The target is a DUF1569 domain-containing protein from an Ignavibacteriota bacterium: MFEFIEDSLLEKLSIDTKPVWGTMTAQHMIEHLVQTLKASNGNSPINDCMNPPEKFPILKKILLSNRPLPKGFVNTIVGEGLKPLQFENLDSAKNELKKEVNFFFNYFNQHPSEKPNNPTFGPLNYEEWIVFHKKHFTHHYTQFGLIPAL

The starting binder is a nanobody: QVQLQESGGGLVQAGGSLRLSCAASGQTFSIYARGWFRQAPGKEREFVALIRSSDGTTYYADSVQGRFTISRDNAETTVYLQMNSLKPEDTAVYYCAAFFFFGFWGFPLLEYWGQGTQVTVSS

Numbering is sequential along each chain, with no antibody scheme. The site combines the target's helical residues, including His32, Leu59, Ile62, Val74 and His136, with loops bearing Met50, Pro70 and Pro119. The binder meets it mainly through a phenylalanine-rich CDR3. All structures and outcomes here are computed, not measured in the lab.

Below, changed residues are the binder's and the partners they touch are the target's. The starting design is our first lead.

## Mutant 1

We change Phe101 to Ile in CDR3, where the ring rests on Leu59 and Ile62. Predicted binding is likely worse than the current lead's, and no reliable pose emerges. A shorter, branched side chain may cover that hydrophobic patch poorly.

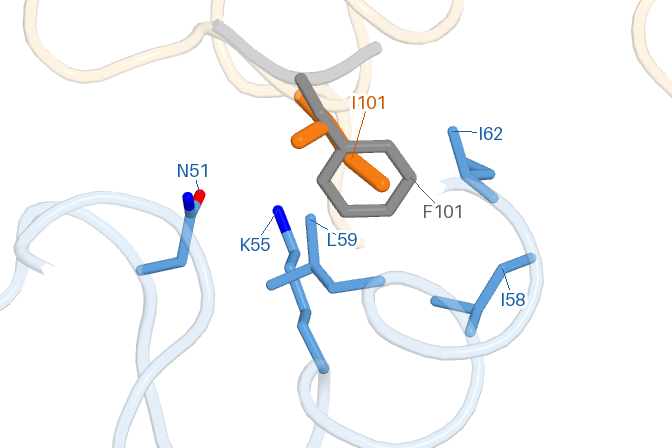
Phe101 to Ile near the target's Leu59 and Ile62, with the old side chain gray, the new one orange and target residues blue. In every panel, a dashed line is a polar contact in that particular model; the discussion ignores those that don't recur across predictions.

## Mutant 2

Here we change Phe101 to Tyr, Phe102 to Asp and Phe104 to Asp. Phe101 touches Leu59 and Ile62, Phe102 touches Val74, and Phe104 lies against Met50 and Pro119, its backbone hydrogen-bonded to Thr120. Introduce these and predicted binding declines, with no convincing pose. So much added polarity may be costly on a greasy surface.

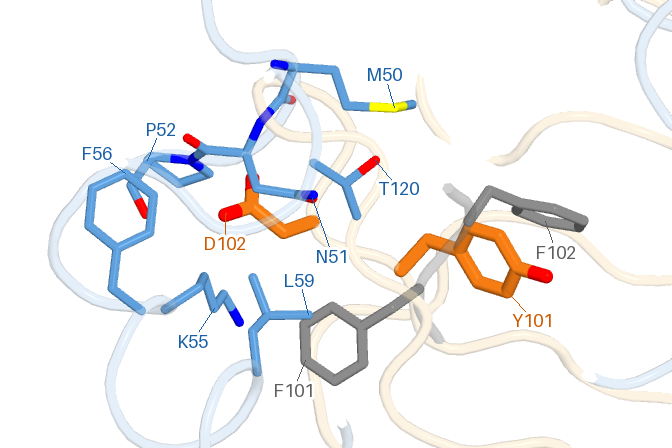
Phe101 to Tyr and Phe102 to Asp, overlaid on the earlier pose near the target's Met50, Leu59 and Thr120.

## Mutant 3

Next come Arg52 to Gln in CDR2, with Gly106 to Ala and Pro108 to Gly in CDR3. Arg52 grazes Val78, Gly106's backbone hydrogen-bonds to Asn75, and Pro108 sits on Pro70. The binder is expected to bind less tightly, and its placement is uncertain. Replacing glycine and proline could disturb the loop's shape.

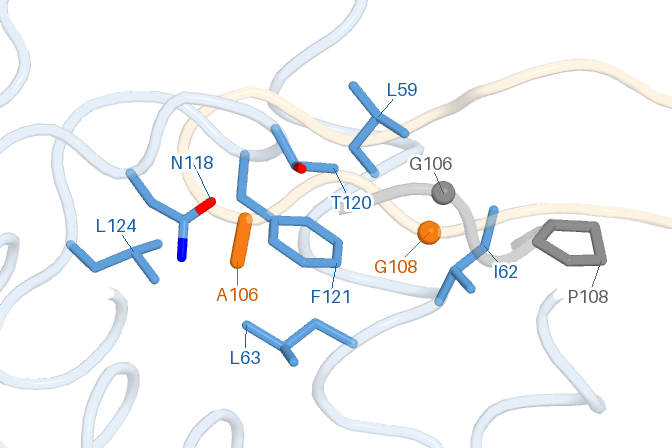
Pro108 to Gly and Gly106 to Ala, overlaid on the earlier pose near the target's Ile62, Thr120 and Phe121.

## Mutant 4

We change Arg52 to Gly, Phe102 to Trp and Pro108 to Val, giving up residues that meet Val78 (lightly), Val74 and Pro70, respectively. The set is expected to weaken the complex. Without a dependable pose, we cannot separate added bulk from altered backbone flexibility.

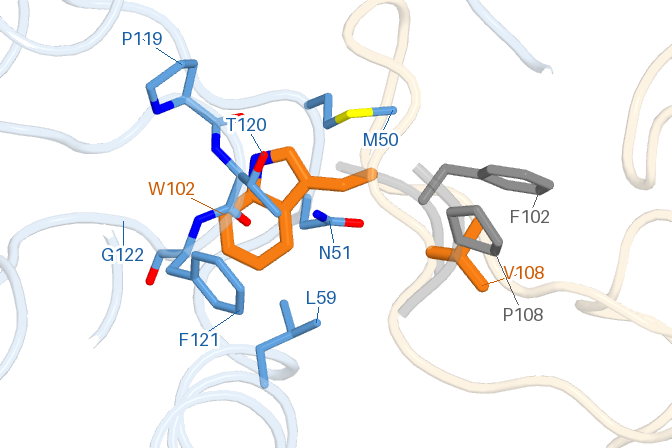
Phe102 to Trp and Pro108 to Val, overlaid on the earlier pose near the target's Met50 and Pro119.

## Mutant 5

We change Phe99 to Gly, at a CDR3 position with no consistent target contact. This appears detrimental to predicted binding and leaves the pose unresolved. Lost contacts don't explain it; perhaps the ring braces the loop.

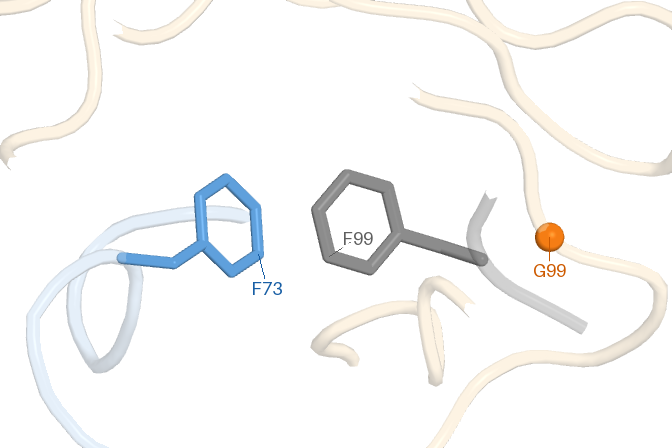
Phe99 to Gly near the target's Phe73.

## Mutant 6

The changes are Phe104 to Leu, Phe107 to Ile and Leu109 to Phe. Phe104 covers Met50 and Pro119, Phe107 contacts Leu69, Phe132 and His136, and Leu109 meets Phe121. The prediction is a step back from the current lead, with no trustworthy pose. Keeping these positions hydrophobic is apparently not enough.

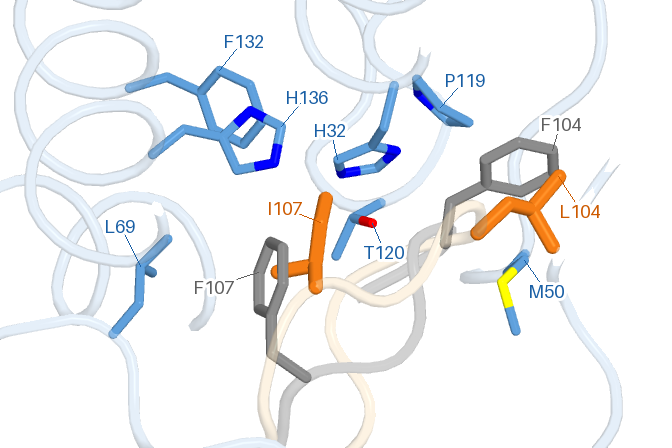
Phe107 to Ile and Phe104 to Leu near the target's Met50, Pro119, Phe132 and His136.

## Mutant 7

On the starting design still, we change Phe102 to Asp, Phe104 to Leu and Phe107 to Asp. These rings lie, respectively, on Val74, on Met50 and Pro119, and among Leu69, Phe132 and His136. Predicted binding is likely better, and this becomes the current lead.

Asp102 hydrogen-bonds to Thr120, and Leu104 nestles against Ile46 and Pro119. Asp107 hydrogen-bonds to His32, His136 and His140, a cluster plausibly better served by a carboxylate than by a ring. In CDR1, the binder's Phe29 now reaches Leu59 and Ile62, and its Tyr32 reaches Val78. No single change can take the credit.

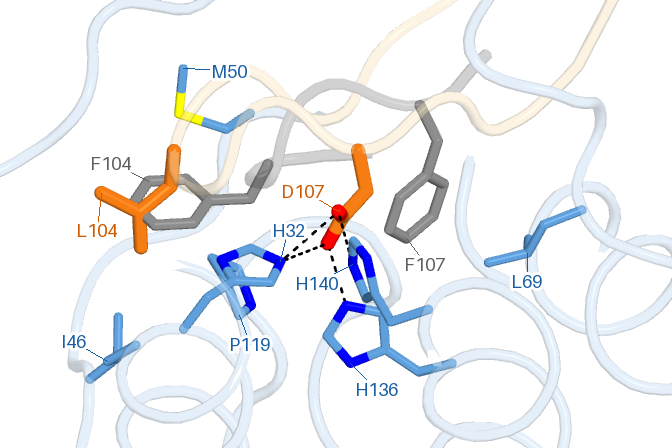
Phe107 to Asp and Phe104 to Leu near the target's His32, His136, His140, Ile46 and Pro119.

## Mutant 8

We change Phe99 to Gly in the new lead, where the ring touches Val74. Make this change and predicted binding falls sharply, with no settled pose. Glycine probably costs both that contact and support for the loop.

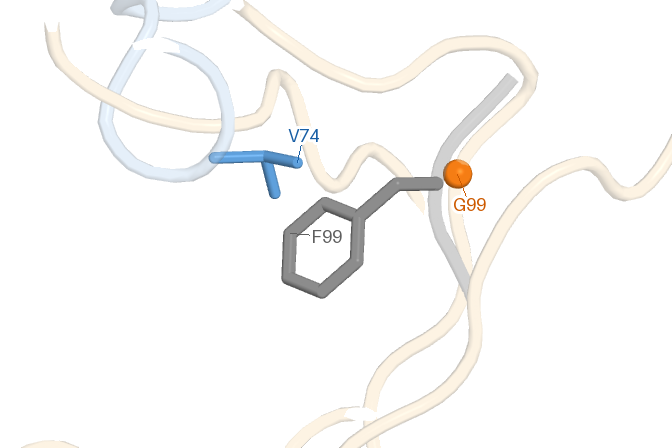
Phe99 to Gly, overlaid on the earlier pose near the target's Val74.

## Mutant 9

Now we change Tyr59 to Asp in CDR2, Phe99 to Tyr and Leu104 to Ala. Tyr59 covers Ile77 and Val78, Phe99 meets Val74, and Leu104 touches Ile46 and Pro119. The binder is expected to hold less tightly.

It adopts a different pose: Asp59 brushes Lys61, Tyr99 lies on Ile58, and Ala104's backbone hydrogen-bonds to Thr120. Losing hydrophobic bulk at 59 and 104 may loosen the previous arrangement.

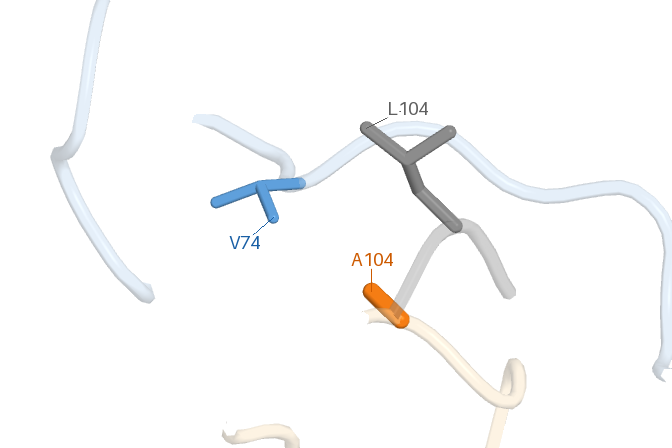
Leu104 to Ala, with the old binder overlaid on the new pose, near the target's Val74.

## Mutant 10

We change Trp105 to Gly, Gly106 to Ala and Leu109 to Phe. Trp105 sits among His32, Thr36, Ala39, Pro119 and Phe132, while Gly106 skims Asn75 and Leu109 touches Thr120. These changes are expected to weaken the complex greatly, and no credible pose results. Emptying the tryptophan's pocket is the likeliest cause, though it is not tested alone.

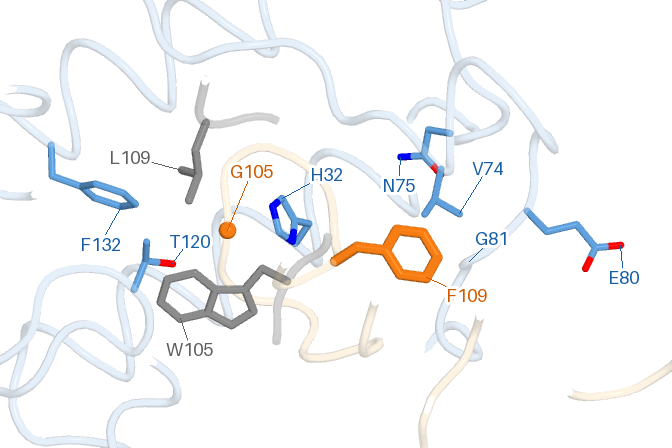
Trp105 to Gly and Leu109 to Phe near the target's His32, Thr120 and Phe132.

## Mutant 11

In CDR1 we change Thr28 to Glu; the threonine's backbone hydrogen-bonds to Lys55. This appears highly detrimental to predicted binding, and the pose is uncertain. A carboxylate might have paired with the lysine, so the contacts offer no explanation.

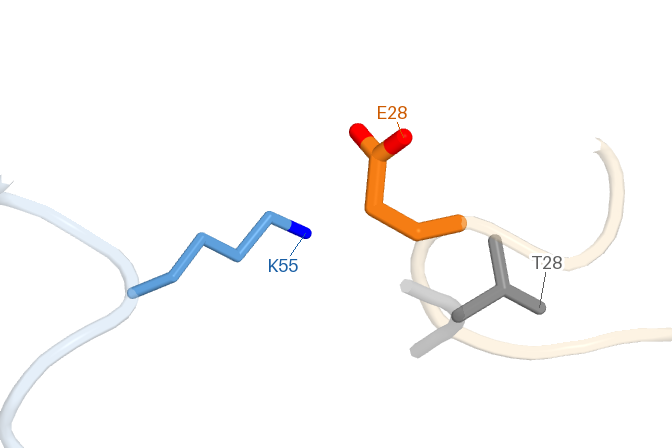
Thr28 to Glu, overlaid on the earlier pose near the target's Lys55.

## Mutant 12

We change Gly106 to Tyr, where the glycine only skims Asn75. The prediction is a large regression from the current lead, without a reliable pose. This stretch of CDR3 may need glycine's backbone freedom or lack room for a side chain.

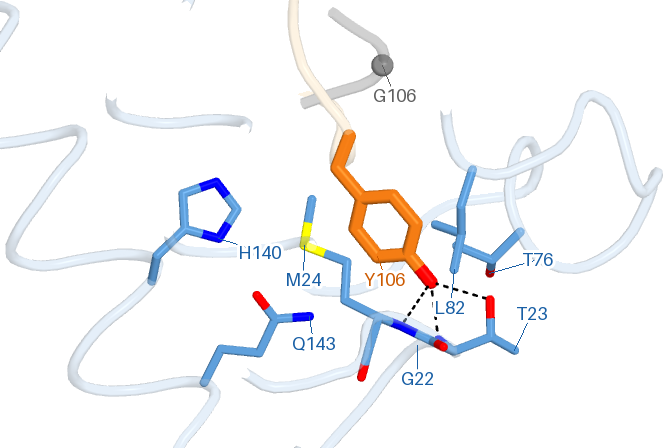
Gly106 to Tyr near the target's Met24, Thr76 and His140.

## Mutant 13

We change Leu104 to Val, shortening the side chain that meets Ile46 and Pro119. Predicted binding is likely better than the current lead's, so valine is carried forward. It keeps Pro119 but loses Ile46, and the contacts don't account for the gain.

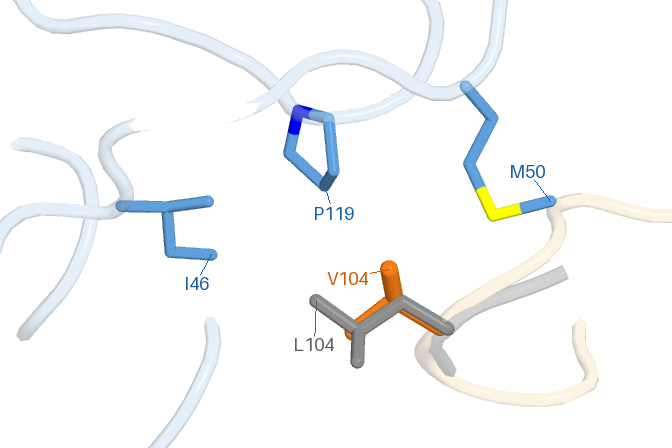
Leu104 to Val near the target's Ile46, Met50 and Pro119.

## Mutant 14

Here we change Leu50 to Trp and Tyr59 to Ser in CDR2, and Asp107 to Asn. Leu50 touches Val74, Tyr59 covers Ile77 and Val78, and Asp107 bonds to the histidine cluster. Introduce these and predicted binding drops steeply, with no clear pose. Crowding at 50, lost packing at 59 or lost charge at 107 could each contribute.

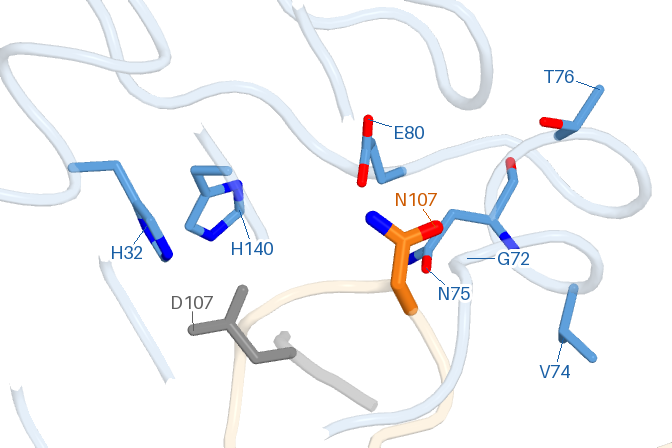
Asp107 to Asn, overlaid on the earlier pose near the target's His32 and His140.

## Mutant 15

We change Thr28 to Ile, Gly103 to Lys and Val104 to Leu. Thr28 grazes Lys55, Gly103 brushes Met50, and Val104 rests on Pro119. The binder is expected to bind more tightly, and all three changes are kept.

Ile28 still only grazes Lys55. Lys103 lies against Met50, presumably through its aliphatic stem, and Leu104 recovers Ile46. Elsewhere, the binder's Arg52 gains a salt bridge with Glu80 and its Asp102 regains the bond to Thr120, while its Trp105 loses Ile46 and its Leu110 loses Arg67. Since valine beats leucine when tested alone, the benefit probably comes from the other changes or the combination.

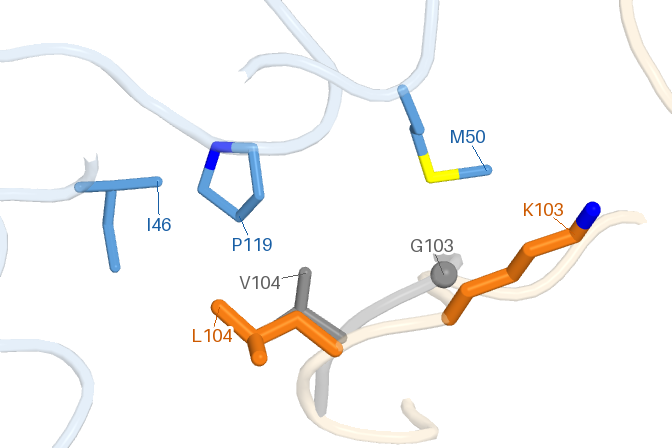
Val104 to Leu and Gly103 to Lys near the target's Ile46, Met50 and Pro119.

## What the target wants

The best design overall is mutant 15: QVQLQESGGGLVQAGGSLRLSCAASGQIFSIYARGWFRQAPGKEREFVALIRSSDGTTYYADSVQGRFTISRDNAETTVYLQMNSLKPEDTAVYYCAAFFFDKLWGDPLLEYWGQGTQVTVSS

It carries Ile28, Asp102, Lys103, Leu104 and Asp107. Its predicted binding is far better than the starting design's, though the modelled interface is only moderately certain.

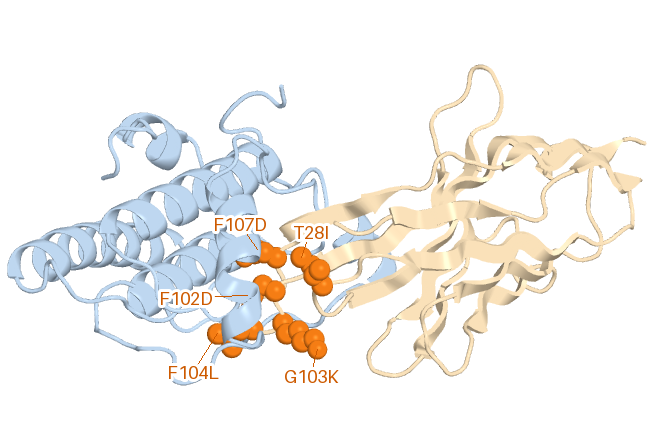
The final complex, with the target pale blue, the binder pale orange and side chains that differ from the start as orange spheres.

The predictions favor a hydrophobic CDR3 with well-placed polar groups. The binder's Trp105 fills the pocket by the target's Thr36, Pro119 and Phe132, and its Asp107 offers a carboxylate to the target's His32, His136 and His140. Position 104 suits a medium aliphatic side chain against Pro119, flanked by Asp102 bonding to Thr120 and Lys103 lying on Met50. Aromatics at binder positions 59, 99 and 101 cover the target's stretch from Val74 to Val78, and Arg52 pairs with its Glu80.

Single changes argue against glycine at 99, tyrosine at 106, glutamate at 28 and, in the starting design, isoleucine at 101. Combined changes suggest, less firmly, keeping the binder's Tyr59, Trp105, Pro108 and the charge on Asp107.